User: What chemical problem does this site on a PilZ domain-containing protein from Methylobacteriaceae pose for an antibody Fv?

Target: MSSHAGFPIDTPPTPGEVGLIAVDEHTSIGCWVHDISAQDVEIVVPDASLVPDVFMLTSSAKESIKVCRTLWRTDEMIGARQL

Starting Fv: VH: QVQLPESGPRLVKPSETLSLTCSVSGESISNRTLIWTWIRQHPGKGLEWIGNIIYNGQTIYSPSLKTRLTISIDTSKNQFYLRLNSATAADTAVYYCARARAIFLRGYLYPRGMDVWGQGTTVTVSS VL: DIVMTQSPLSLPVTPGEPASISCRSSQSLEDEIYERLRDWYLQKPGQSPQLLIYLLSERASGVPDRFSGSGSGTYFTLKISRVEAEDVGVYYCMQEAYVPFTFGQGTKVEIK

Structure prediction before any mutation:
């Protein structure tokens, strides 16, 4: 097994504001949102596989709805770009 | 906007300790999604990674430098540091600090691109 | 250590023409997600490096869409669809999957 470059940490980082991802009209997923730039966000969720490639995101701090397209994902993180 | 100026002595004598400071502004060094990095560039040559540190003081070092190298962080000053003991002429380089974004995967935090760099500071190791 | 080998090392270009730089790792990066831990940087004359591409193919914020990255296995490629005069400098590939993180030796792009 090759040595990889990761730092072991106990839990996913939760760096930003609380947010909600609208999955359908009855279901939202709670998340943590960190703005990377004017267009890019990084999101921490319990299960990223439940989030569609294009989704609506709201953040408590901004009180606005963003439509985002997924750029990359892991099990618990999504990198996304605002459309 | 995020800035990462490097500072420290420009001239270091052989066998002495090379010490540099990266002062972070526009971003908290305690941000758990970020990885803080030292890179150097020898005269007329390419880039060499030195090591990484995160908010809680954990480090990953280049194996070739590990026995001489200490990277540390002071969250109250929003700074991180490079110390390289027993300097030789081979340590003459431009030193950069950088911020890496990270991904979390399977209990590990991995760097994924250094998207902010300092302006670089030249350190010469000479008698 | 994983050696990153760039080709070509010198690339004279005419503005408006496409350019391509390749990078080869000395060994496979094993895992699907670790394989994506590869970057491209540009160091313009007299400046610090700047990130162009991360995760193999994702453009960093503010990078024009004439830059694209792709690859698989031990090879990955940076393409510039139409070179502009501001694109001159030294391009570096990098892997950050395995310690030590390693850069390619650089490709100098200049106007001919």
């Amino acid at each position: 097994m090759s040595s990889h470059a990761g730092f072991p940490i106990d839990t996913p980082p939760t760096p930003g504001e609380v947010g909600l991802i609208a999955v359908d009209e009855h279901t939202s997923i709670g998340c943590w949102v960190h703005d990377i730039s004017a267009q890019d966000v990084e999101i921490v969720v319990p299960d990223a596989s439940l989030v569609p490639d294009v989704f609506m995101l709201t953040s408590s701090a901004k009180e606005s709805i963003k439509v985002c397209r997924t750029l990359w994902r892991t099990d618990e993180m999504i990198g996304a770009r605002q459309l | 906007q995020v800035q990462l100026p490097e500072s420290g002595p420009r001239l270091v004598k052989p066998s002495e300790t090379l010490s540099l400071t990266c002062s972070v502004s526009g971003e908290s060094i305690s941000n758990r999604t970020l990885i803080w990095t030292w890179i150097r560039q020898h005269p007329g040559k390419g880039l060499e990674w030195i090591g990484n540190i995160i908010y809680n003081g954990q480090t990953i070092y280049s194996p070739s430098l590990k026995t001489r190298l200490t990277i540390s962080i002071d969250t109250s000053k929003n700074q991180f540091y490079l110390r390289l003991n027993s300097a030789t002429a081979a340590d003459t380089a431009v030193y950069y600090c950088a911020r890496a974004r990270a991904i979390f995967l399977r209990g590990y935090l991995y760097p994924r691109g250094m998207d902010v760099w300092g302006q670089g500071t030249t350190v010469t190791v000479s008698s | 250590d994983i050696v990153m080998t760039q080709s070509p090392l010198s690339l004279p270009v005419t503005p408006g023409e496409p350019a391509s730089i390749s990078c080869r790792s000395s060994q496979s990066l094993e895992d699907e997600i670790y394989e994506r831990l590869r970057d491209w940087y540009l160091q313009k004359p007299g400046q610090s490096p700047q990130l162009l591409i991360y995760l193999l193919s994702e453009r960093a914020s503010g990078v024009p869409d004439r830059f694209s990255g792709s690859g698989s296995g031990t090879y990955f490629t940076l393409k510039i669809s139409r070179v502009e005069a501001e694109d001159v400098g030294v391009y570096y590939c990098m892997q950050e999957a395995y310690v030590p993180f390693t850069f390619g030796q650089g490709t100098k792009v200049e106007i001919k």

Reply: The Fv must hold a loop rich in proline and small residues, where much of the grip is on backbone, alongside strands mixing greasy and charged side chains. Nothing here is measured in a lab: structures and effects alike are computed. Numbering is sequential along each chain.

User: Do heavy-chain Ile103 to Pro and Tyr110 to Glu favour or disfavour binding?

Reply: They strongly disfavour predicted binding. In the parent sequence, Ile103 rests against target Trp72 and Thr74, while Tyr110 lies along target His4 to Gly6, hydrogen-bonding to His4. The mutant cannot be placed reliably; either mutation could be responsible.

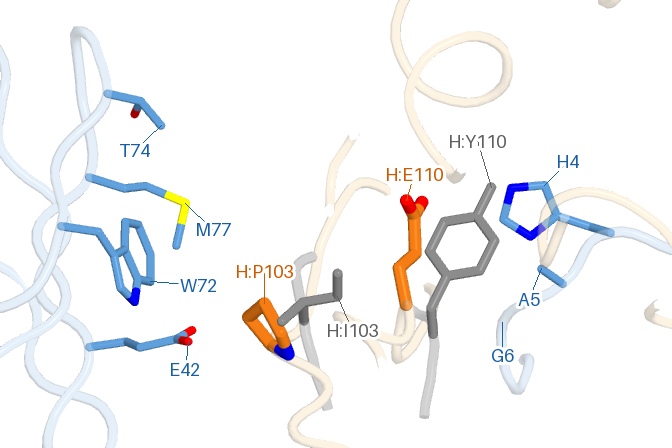
Heavy-chain Ile103 to Pro and Tyr110 to Glu near target His4, Trp72 and Thr74, with old side chains gray, new ones orange and target residues blue. Only one of the repeated predictions is pictured each time, with dashes for its possible hydrogen bonds; the text follows the consensus of the predictions, so the two can differ.

User: Is light-chain Tyr54 to Asp likely to strengthen binding?

Reply: No, it is predicted to weaken it. This framework tyrosine leans on target Trp72, and the mutant's position is uncertain. A short carboxylate is presumably a poor partner for an indole ring.

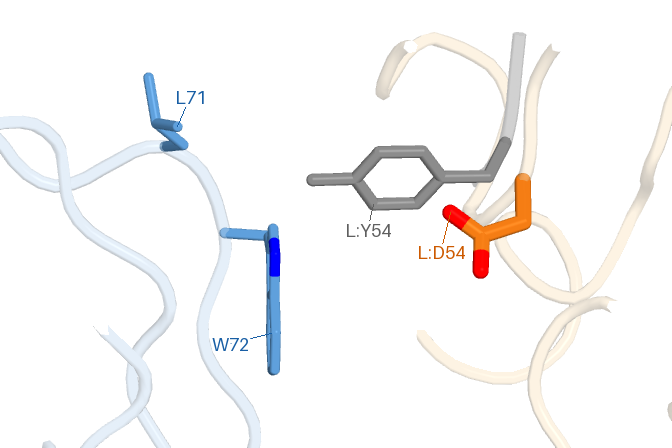
Light-chain Tyr54 to Asp beside target Leu71 and Trp72.

User: With heavy-chain Ala102 to Gly and light-chain Glu58 to Phe, does the binder become less sticky?

Reply: No, it is modelled as about equally sticky. Either residue at 102 only grazes target Glu42 and Met77. Phe58 keeps glutamate's contact with target Leu71 and adds Trp72, without evident benefit.

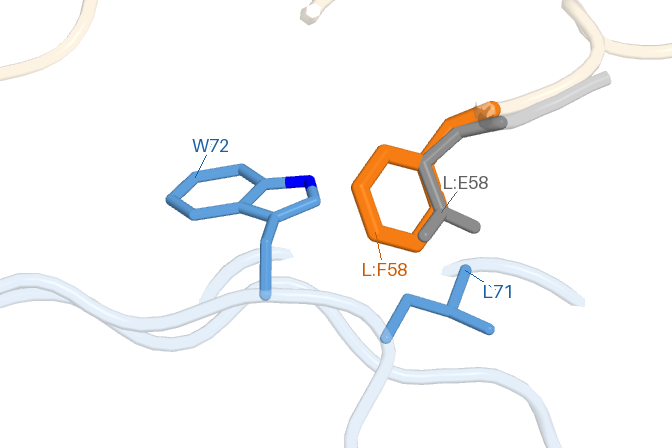
Light-chain Glu58 to Phe beside target Leu71 and Trp72.

User: How do heavy-chain Thr33 to Asp, Tyr108 to Asn and Leu109 to Phe affect binding?

Reply: Predicted binding hardly changes. Residue 33 trades contact with target Pro13 for hydrogen bonds to Thr14. Asn108 keeps target Gly6 and Phe7 but loses His4 and Pro8. Phe109 shifts from target Ile9 and Pro13 to Phe7 and Thr11, retaining the backbone bond to Phe7. Gains and losses may cancel.

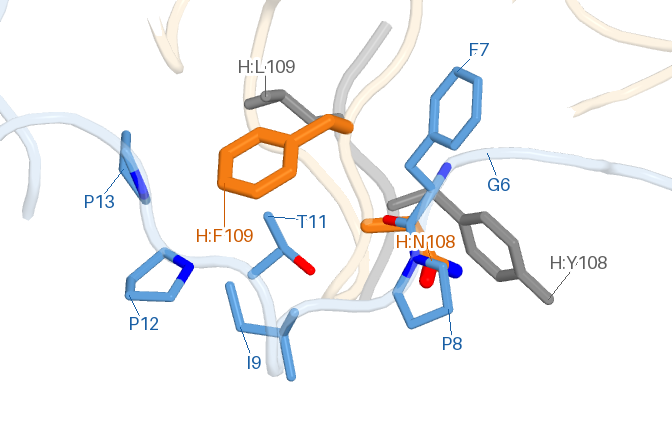
Heavy-chain Tyr108 to Asn and Leu109 to Phe near target Phe7, Pro8 and Ile9.

User: Is heavy-chain Phe104 to Met likely to strengthen binding?

Reply: No, the prediction is neutral. Methionine loses target Thr11 but still reaches Ile9, Pro12, Pro13, Glu76 and Met77, suggesting that a flexible hydrophobic chain can replace this ring.

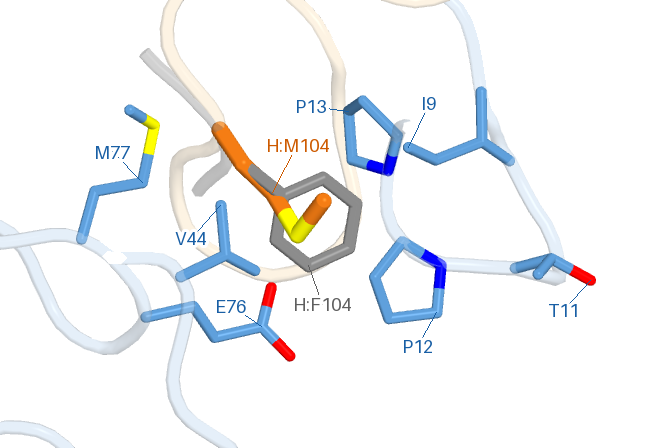
Heavy-chain Phe104 to Met among target Ile9, Pro12, Pro13 and Met77.

User: Do heavy-chain Tyr55 to Phe and Tyr108 to Phe reduce stickiness?

Reply: No, expected stickiness is similar. Residue 55 loses a faint contact with target Ile9. Phe108 still covers target Gly6 to Pro8, though both it and heavy-chain Tyr110 let go of His4. Neither removed hydroxyl seems essential.

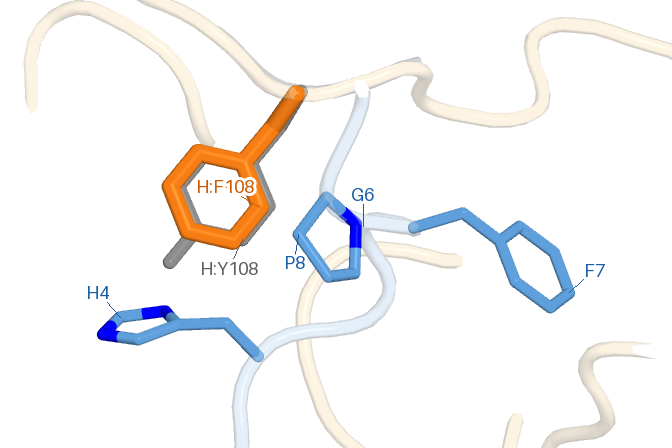
Heavy-chain Tyr108 to Phe along target His4 to Pro8.

User: Does light-chain Glu58 to Val favour or disfavour binding?

Reply: It strongly favours predicted binding, and this mutant becomes the parent sequence. Both side chains touch target Leu71, so contacts alone do not explain it. Removing charge beside a greasy patch plausibly helps. Since the phenylalanine mutant shows no gain, compactness may matter too, though its second mutation clouds the comparison.

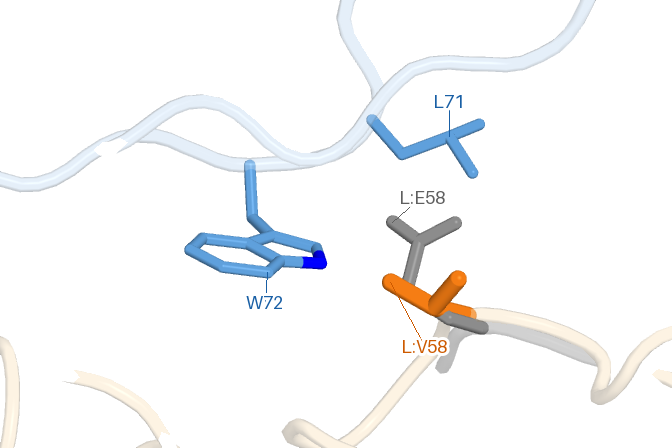
Light-chain Glu58 to Val beside target Leu71 and Trp72.

User: Are heavy-chain Ile60 to Lys and Leu105 to Thr likely to strengthen binding?

Reply: Yes, the predictions say so, and both join the parent sequence. Lys60 gives up target Ala5, keeps Phe7, and hydrogen-bonds to the backbone of His4 and Gly6. Thr105 retains target Thr74 and adds a hydrogen bond to Glu76. Either may help by satisfying exposed polar groups while preserving packing.

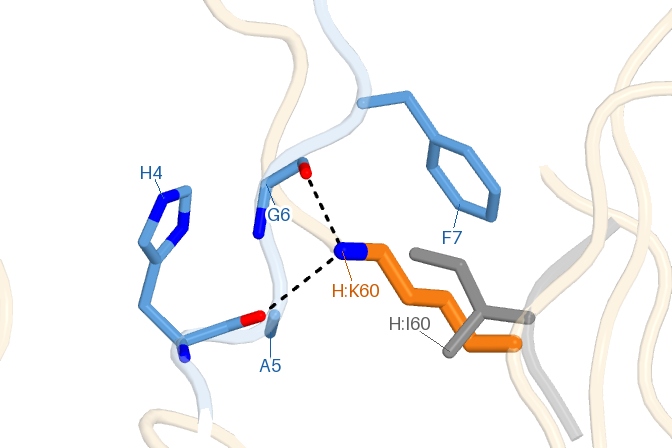
Heavy-chain Ile60 to Lys beside target His4, Gly6 and Phe7.

User: With heavy-chain Tyr108 to His and Leu109 to Arg, is the binder less sticky?

Reply: Yes, less sticky as modelled. His108 loses target His4. Arg109 keeps the backbone bond but packs against target Phe7 instead of Ile9, and heavy-chain Gln58 releases target Pro8. Since 108 accepts other residues in earlier mutants, I suspect the charge at 109, though it is not tested alone.

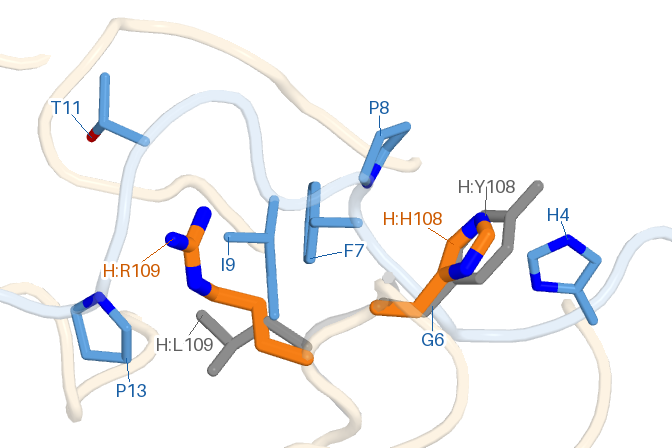
Heavy-chain Tyr108 to His and Leu109 to Arg near target Phe7, Pro8 and Ile9.

User: Do heavy-chain Thr33 to Pro, Ile54 to Phe and Lys60 to Ile favour binding?

Reply: They disfavour it in the prediction. Pro33 keeps target Pro13 but loses Pro15, and Ile60 forfeits lysine's backbone bonds. Residue 54 still meets target Phe7, but heavy-chain residues 35, 52 and 60 no longer do. Lost bonds or a disturbed Phe7 pocket could explain this.

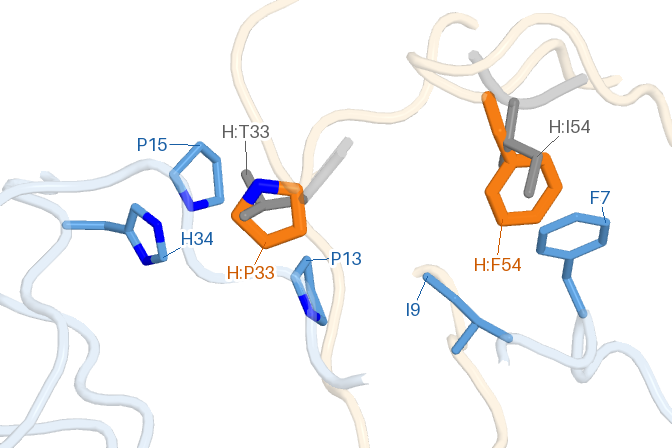
Heavy-chain Thr33 to Pro and Ile54 to Phe near target Phe7, Pro13 and Pro15.

User: Are heavy-chain Thr33 to Trp and Ile53 to Lys, with light-chain Phe101 to Tyr, likely to strengthen binding?

Reply: Yes, stronger binding is predicted, and all three enter the parent sequence. Where threonine meets target Pro13 and Pro15, Trp33 spans Pro12, Pro13, His34, Val44 and Met77 and hydrogen-bonds to Thr14, although heavy-chain Phe104 loses some contacts. Residue 53 stays clear of the target, and residue 101 keeps touching target Ala5. The indole bridging loop and strands is a plausible cause, but is not isolated.

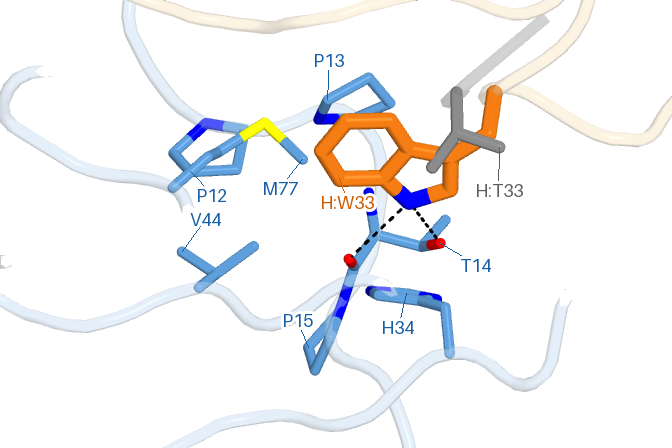
Heavy-chain Thr33 to Trp among target Pro13, Thr14, His34, Val44 and Met77.

User: Does heavy-chain Arg32 to Gly make the binder less sticky?

Reply: No, computed stickiness is about equal. Arginine lies against target Pro13 and Thr14, whereas glycine merely brushes Pro13, so that packing seems dispensable.

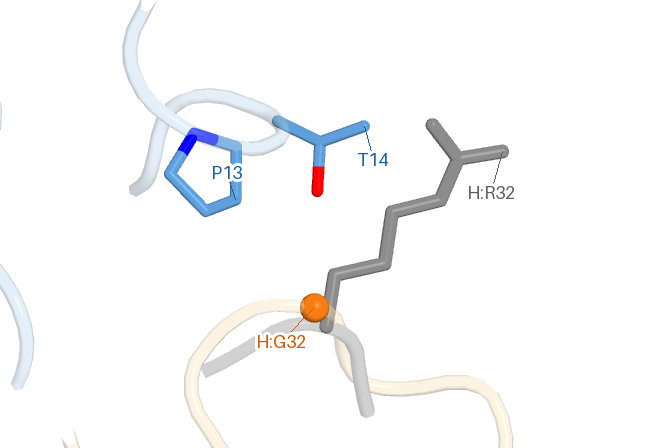
Heavy-chain Arg32 to Gly beside target Pro13 and Thr14.

User: Does heavy-chain Met114 to Ile favour or disfavour binding?

Reply: It is predicted to do neither. This is a conservative swap, and neither residue makes a lasting contact with the target.

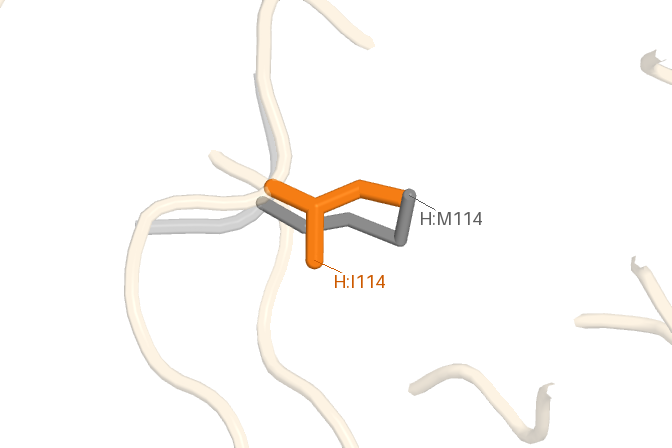
Heavy-chain Met114 to Ile, with no target residue near enough to draw.

User: Are heavy-chain Arg112 to Gln and light-chain Ala97 to Gly likely to strengthen binding?

Reply: No, weaker binding is expected. The salt bridge from 112 to target Glu42 becomes a hydrogen bond, while Gly97 preserves the backbone bond to target Ala5. The lost charge pair seems the likelier cause, though glycine's flexibility could contribute.

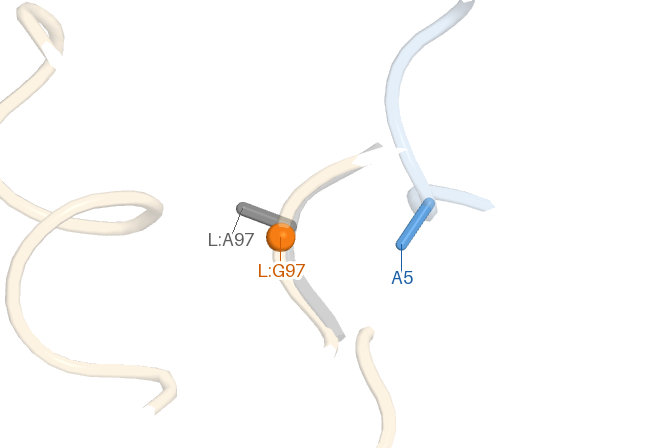
Light-chain Ala97 to Gly beside target Ala5.

User: With heavy-chain Arg32 to Gly and light-chain Leu56 to Ala and Tyr98 to Glu, does stickiness fall?

Reply: No, it is predicted to stay about level. Gly32 again sheds packing, residue 56 remains off the target, and residue 98 exchanges target Ser2 and His4 for Ser3. This edge appears adaptable.

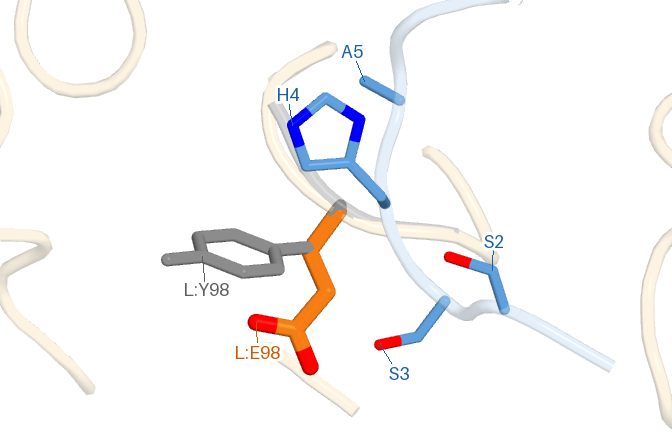
Light-chain Tyr98 to Glu near target Ser2, Ser3 and His4.

User: Which design is best overall, and what does this target want?

Reply: The best carries heavy-chain Trp33, Lys53, Lys60 and Thr105 with light-chain Val58 and Tyr101. It is predicted to bind far better than the start, with a confidently modelled interface.

Its sequence: VH: QVQLPESGPRLVKPSETLSLTCSVSGESISNRWLIWTWIRQHPGKGLEWIGNKIYNGQTKYSPSLKTRLTISIDTSKNQFYLRLNSATAADTAVYYCARARAIFTRGYLYPRGMDVWGQGTTVTVSS VL: DIVMTQSPLSLPVTPGEPASISCRSSQSLEDEIYERLRDWYLQKPGQSPQLLIYLLSVRASGVPDRFSGSGSGTYFTLKISRVEAEDVGVYYCMQEAYVPYTFGQGTKVEIK

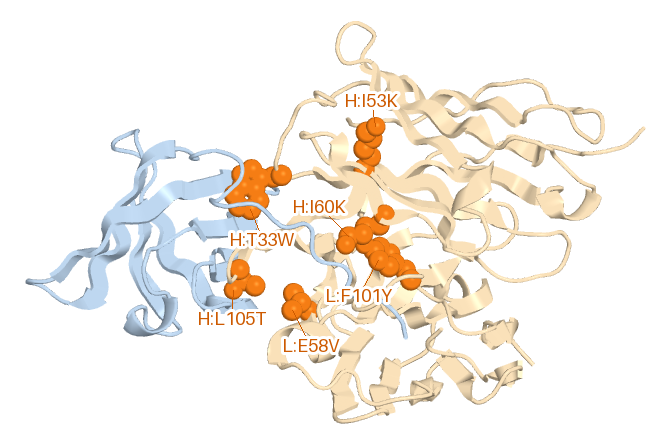
The final complex, with target pale blue, binder pale orange and side chains differing from the start as orange spheres.

The predictions favour covering target Leu71 and Trp72 with an aromatic at light-chain 54 and a compact hydrophobe at light-chain 58, avoiding acids at both. These are the clearest lessons, because single mutations support them.

On the heavy chain, with less certainty, they favour tryptophan at 33, lysine at 60 reaching the target backbone, threonine at 105 near target Glu76, and arginine at 112 opposite target Glu42. Positions 104 and 109 suit sizeable hydrophobes, and target Phe7 appears to want its surrounding pocket intact. Heavy-chain 32 and 114 tolerate the changes tried. The predictions count against combining proline at heavy-chain 103 with glutamate at 110 and, more tentatively, against positive charge at 109.